The target is a winged helix-turn-helix protein from Halobacteria.

Target sequence: MRVSADWMVLADDRILEFLDENGPRSPTKIKEEGPIPFSRQHINNRCMKLEEYGLTQNIGNGVYTITDDGERYLQGELDARTLAGE

Starting nanobody, numbered sequentially like the target: EVQLQESGGGLVQAGGSLRLSCAASGRTFSISVVGWFRQAPGKEREFVAEIRLRTGKTYYADSVKGRFTISRDNAKNTVYLQMNSLKPEDTAVYYCAAVSTEYGRYAYWGQGTQVTVSS

All structures and binding changes here are computed predictions, not laboratory measurements.

Assume K57I, S100K and Y106K are introduced into the starting nanobody. Is binding predicted to drop?

Result: Yes, sharply, and the starting design remains the current lead. The binder's Tyr106, in CDR3, lies against target Gln57 and Ile59, while the other two residues only graze the target. The variant has no reliable pose, but losing that aromatic surface is a plausible cause.

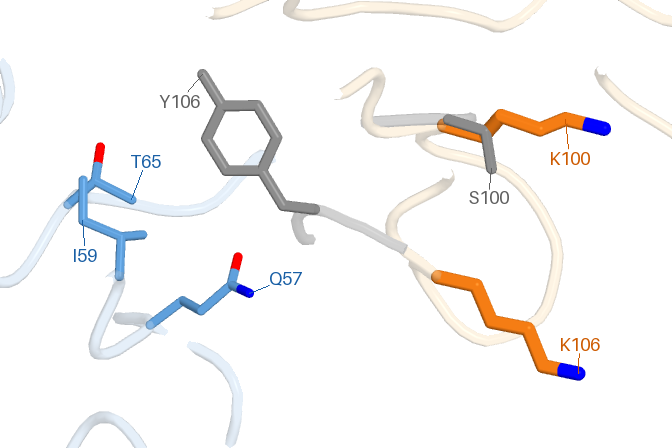
Y106K and S100K near target Gln57, Ile59 and Thr65, with old side chains gray, new ones orange and target residues blue. These views use one predicted model apiece and draw its polar contacts as dashes; the discussion ignores those that don't recur across predictions.

Claim: the Y59L, T101S, G104F variant is a better predicted binder than the current lead. Agree or disagree?

Result: Disagree; it is far worse. The binder's Tyr59, in CDR2, hydrogen-bonds to target Asp20's backbone and covers the Asn22–Pro24 stretch, while its Gly104 pairs backbones with target Asp68. No dependable pose emerges. Leucine lacks tyrosine's hydroxyl, and phenylalanine may crowd the backbone pairing.

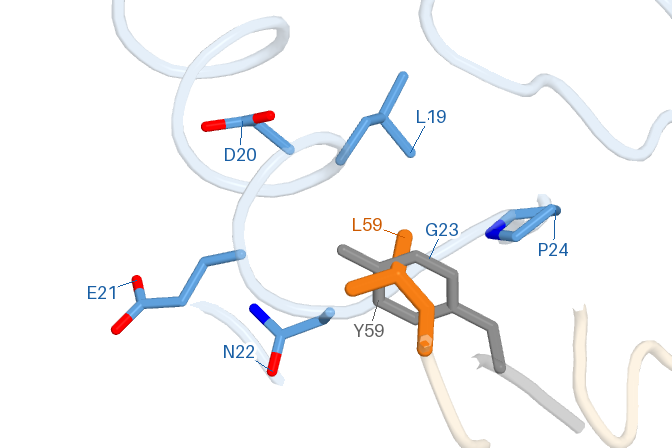
Y59L beside target residues Leu19 to Pro24.

Do F29S and S100D leave predicted affinity intact?

Result: No, it drops, and the pose becomes uncertain. The binder's Phe29, in CDR1, has no lasting target contact but may support its own loop. Position 100 brushes target Asp68, which could repel an aspartate.

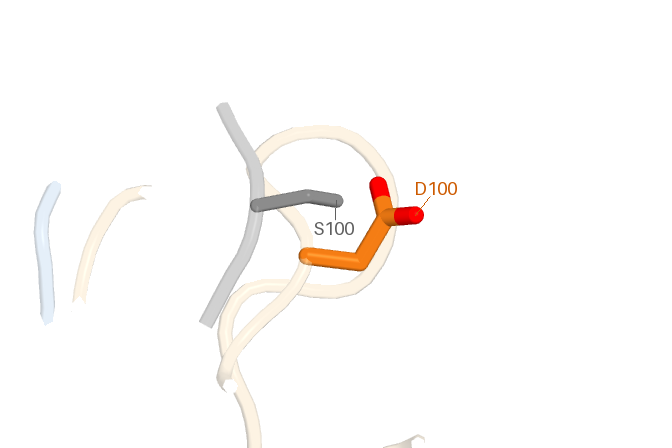
S100D, with no target residue close enough to draw.

How does S32T look for predicted binding?

Result: Promising: binding improves, and this variant becomes the current lead. The contacts do not explain why. In CDR1, Ser32 hydrogen-bonds to target Asp68, whereas Thr32 only grazes it. Elsewhere, the binder gains one hydrogen bond and loses two.

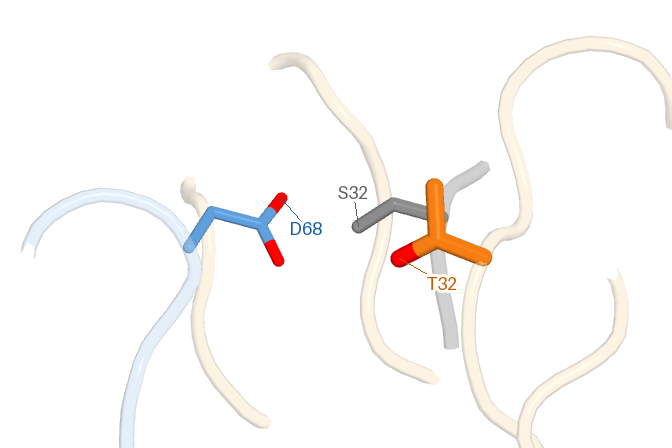
S32T next to target Asp68.

Suppose the next step adds T55R, V99A and G104S. Is binding predicted to drop?

Result: No, it rises, and all three swaps are kept. The binder's Ser104 retains glycine's backbone bond to target Asp68, adds packing on Asp68 and Asp69, and hydrogen-bonds to Asp69. A small hydroxyl side chain seems suited to this acidic spot, though its effect is not isolated. Binder Arg55 just reaches target Gln75, Ala99 makes no steady contact, and Thr32 now rests on target Asp68.

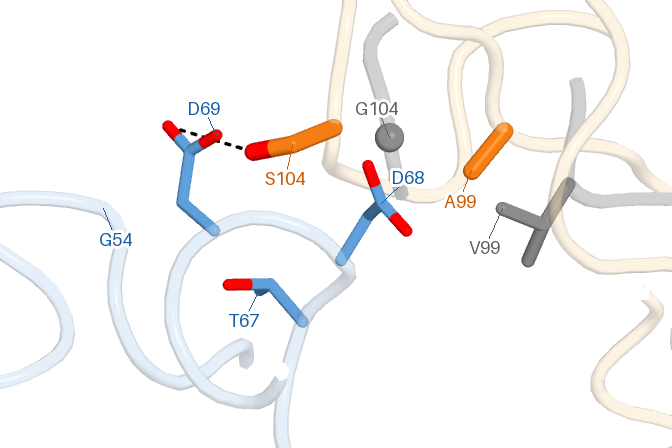
G104S and V99A with target Gly54, Thr67, Asp68 and Asp69.

Claim: Y59R with Y106F beats the current lead in predicted binding. Agree or disagree?

Result: Disagree; it falls far behind, with no trustworthy pose, and is discarded. Arginine may fit poorly where the binder's flat Tyr59 covers target Gly23 and Pro24. Phe106 keeps a ring for target Ile59 and looks the milder swap, but the two cannot be separated.

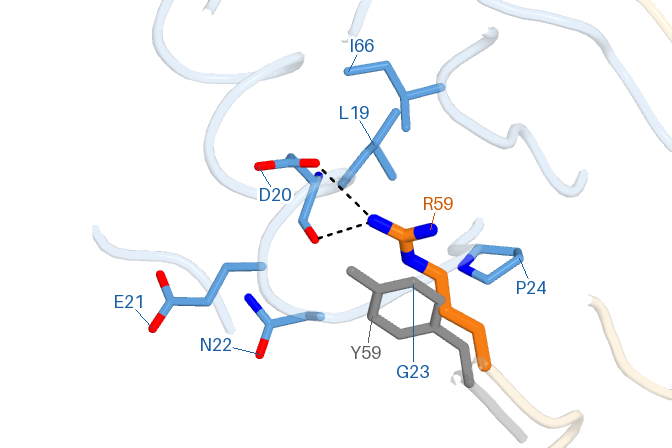
Y59R with target Leu19 to Pro24 and Ile66.

Is predicted affinity intact after E50Q and R54L, both in CDR2?

Result: No, it drops, so neither is kept. The binder's Gln50 preserves glutamate's hydrogen bond to target Thr65 but loses the packing on Pro24. Leu54 gives up arginine's salt bridge to target Asp68 and its contact with Arg72. Binder Arg52 picks up Asp68, apparently without making up the loss.

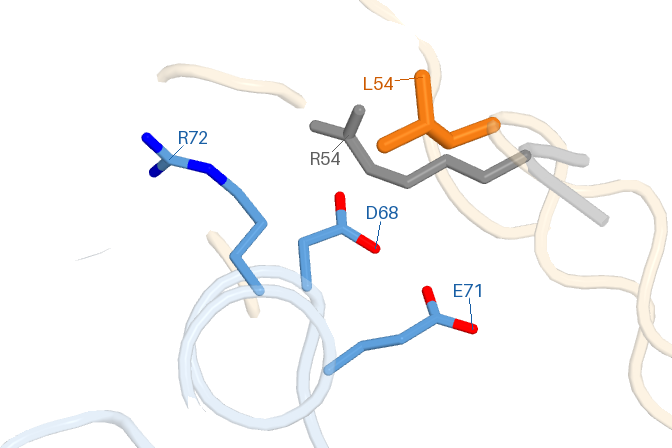
R54L near target Asp68, Glu71 and Arg72.

How do K57F and R105S look for predicted binding?

Result: Very poor; binding deteriorates sharply and the current lead stands. The binder's Lys57 now forms a salt bridge with target Asp20, which uncharged phenylalanine cannot. Ser105 still touches target Gln57 as arginine does, so the missing bridge is the more visible suspect.

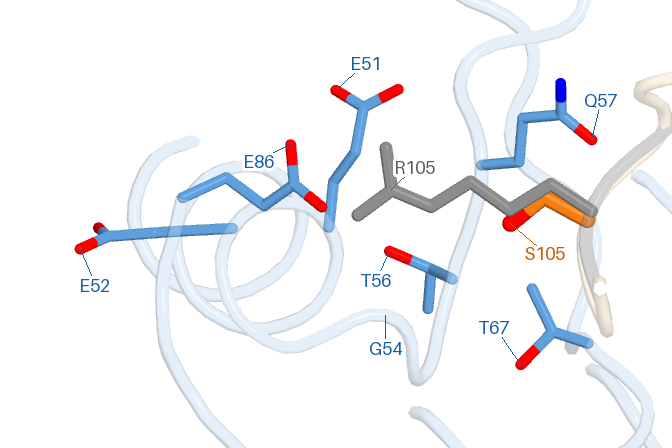
R105S among target residues including Gln57 and Thr67.

Assume T32S and Y106R go in. Is binding predicted to drop?

Result: Yes, and both are set aside. The binder's Ser32 scarcely reaches target Asp68, and Arg106 loses tyrosine's backbone bond to target Gln57 and its packing on Ile59. The pose shifts, bringing new contacts but breaking Ser104's backbone pairing with target Asp68. The ring may help hold the nanobody in register.

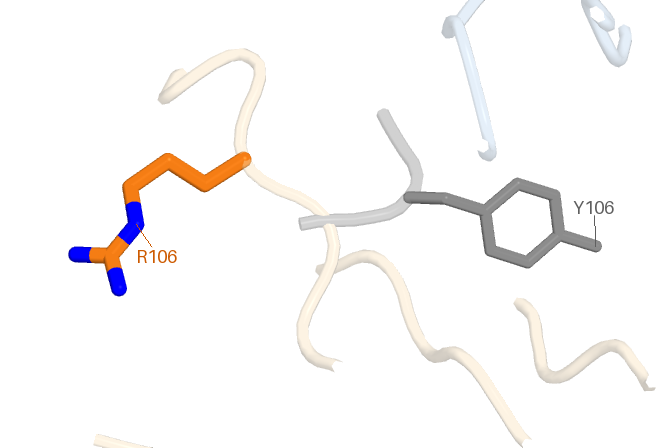
Y106R, with no target residue close enough to draw.

Claim: the R52I, R54T variant has stronger predicted binding than the current lead. Agree or disagree?

Result: Disagree; it is much weaker, and no convincing pose is found. The binder's Arg52 hydrogen-bonds to target Thr65 and the Ile66 backbone and forms a salt bridge with Glu71, while Arg54 pairs with Asp68. Short, neutral replacements probably leave this acidic patch without partners.

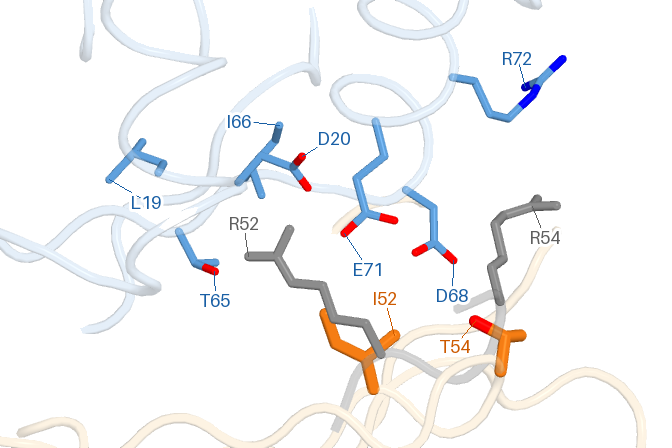
R52I and R54T near target Thr65, Ile66, Asp68, Glu71 and Arg72.

Do E50K and S104Y preserve predicted affinity?

Result: No, it falls steeply, with no reliable pose, and the current lead holds. Lysine reverses the charge of the binder's Glu50, which contacts target Pro24 and Thr65. Tyrosine may be too bulky for Ser104's close fit against target Asp68 and Asp69.

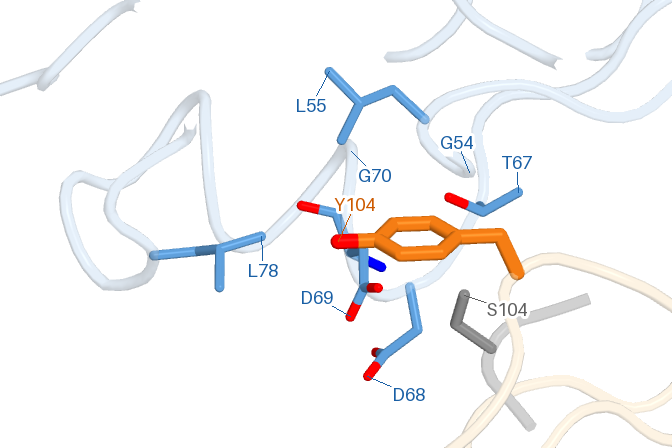
S104Y with target residues including Thr67, Asp68 and Asp69.

What is the predicted outlook for E50M with R105H?

Result: Very poor; binding weakens greatly and neither swap is kept. The binder's Met50 still packs on target Pro24 but loses the hydrogen bond to Thr65, while His105 stays against target Gln57. Binder Ser104 also loses its backbone bond to target Asp68, so the disturbance seems to spread.

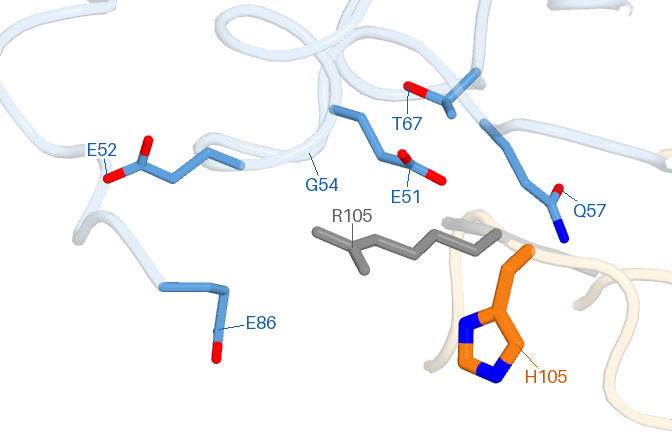
R105H among target residues including Gln57 and Thr67.

Suppose T101S and Y103I are made in CDR3. Is binding predicted to drop?

Result: No, it rises, giving a new current lead. Neither original residue contacts the target steadily; Ser101 only brushes target Asp68 and Ile103 stays clear. The contacts leave the gain unexplained, though loop shape could matter.

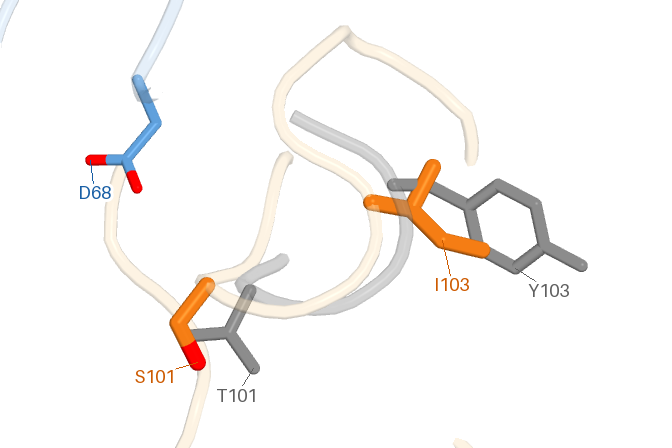
T101S and Y103I with target Asp68.

Claim: R52K with R54H improves predicted binding. Agree or disagree?

Result: Disagree; it is far worse and is dropped. The binder's Lys52 keeps the salt bridge to target Glu71 but loses arginine's hydrogen bond and packing with Ile66. His54 loses the bridge to target Asp68, and binder Arg55 loses one to Glu71. Arginine's reach and multiple hydrogen-bond donors may matter beyond its charge.

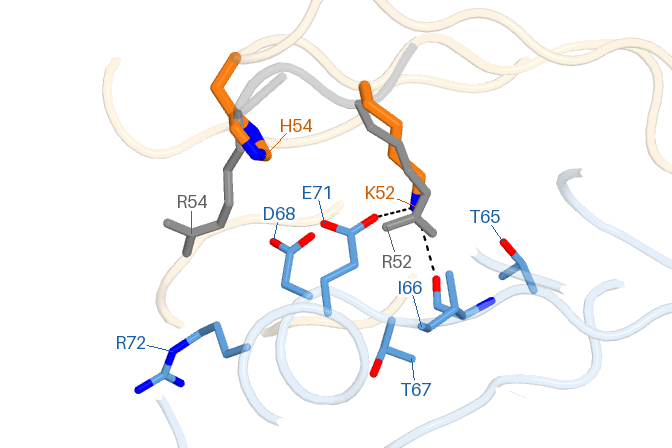
R52K and R54H near target Ile66, Asp68, Glu71 and Arg72.

Does R105T leave predicted affinity intact?

Result: Yes, it is about level, and the current lead keeps Arg105. Threonine packs on target Gln57 as arginine does, suggesting that this contact needs no positive charge. Binder Arg55 loses its bridge to target Glu71 without evident cost.

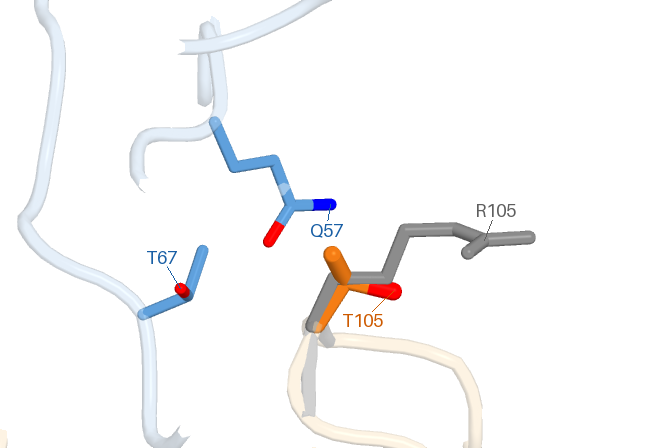
R105T beside target Gln57 and Thr67.

How do L53F and T58I look for predicted binding?

Result: Promising: binding improves, and both swaps are kept. Neither CDR2 position contacts the target steadily, before or after, so any benefit is presumably indirect, perhaps through bracing the loop.

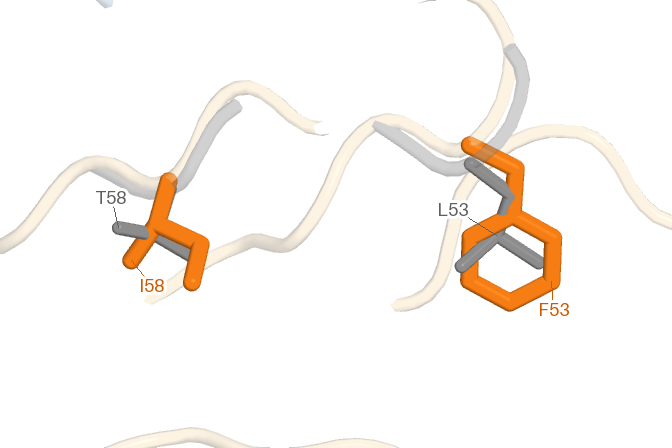
L53F and T58I, with no target residue close enough to draw.

The best design carries S32T, L53F, T55R, T58I, V99A, T101S, Y103I and G104S. It has a confidently modelled interface and far better predicted binding than the start.

Final sequence: EVQLQESGGGLVQAGGSLRLSCAASGRTFSITVVGWFRQAPGKEREFVAEIRFRRGKIYYADSVKGRFTISRDNAKNTVYLQMNSLKPEDTAVYYCAAASSEISRYAYWGQGTQVTVSS

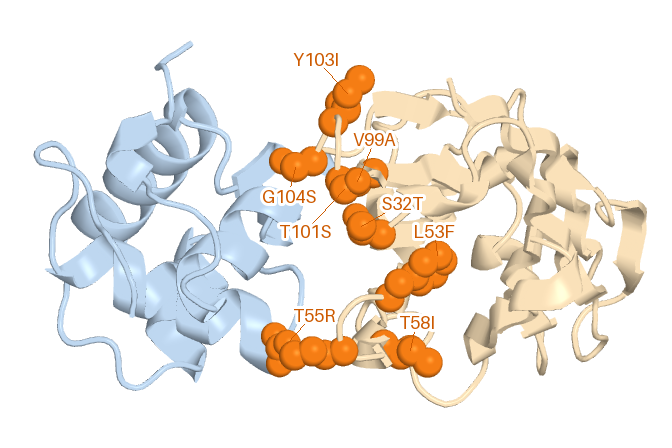
The final complex, with the target pale blue, the binder pale orange and side chains changed from the start as orange spheres.

Against this target, the predictions favor positive charge facing its acidic residues. Binder Arg52 meets Glu71 and Ile66, Arg54 meets Asp68, and Arg55 and Lys57 have each paired with Asp20. They favor tyrosine at binder position 59 over the target's Asp20–Pro24 stretch, and at 106 against its Gln57 and Ile59, where framework Phe37 and Phe47 also cover Ile59. Small hydroxyl side chains suit the acidic Asp68–Asp69 pair, with binder Thr32 on the first and Ser104 on both. Binder Glu50 supplies a hydrogen bond to target Thr65, while position 105 tolerates threonine.

The predictions disfavor bulky rings at binder position 104, positive charge in place of either tyrosine, and replacing Glu50, Arg52, Arg54 or Lys57. Those swaps all came in combinations, so the cost of each alone remains an inference.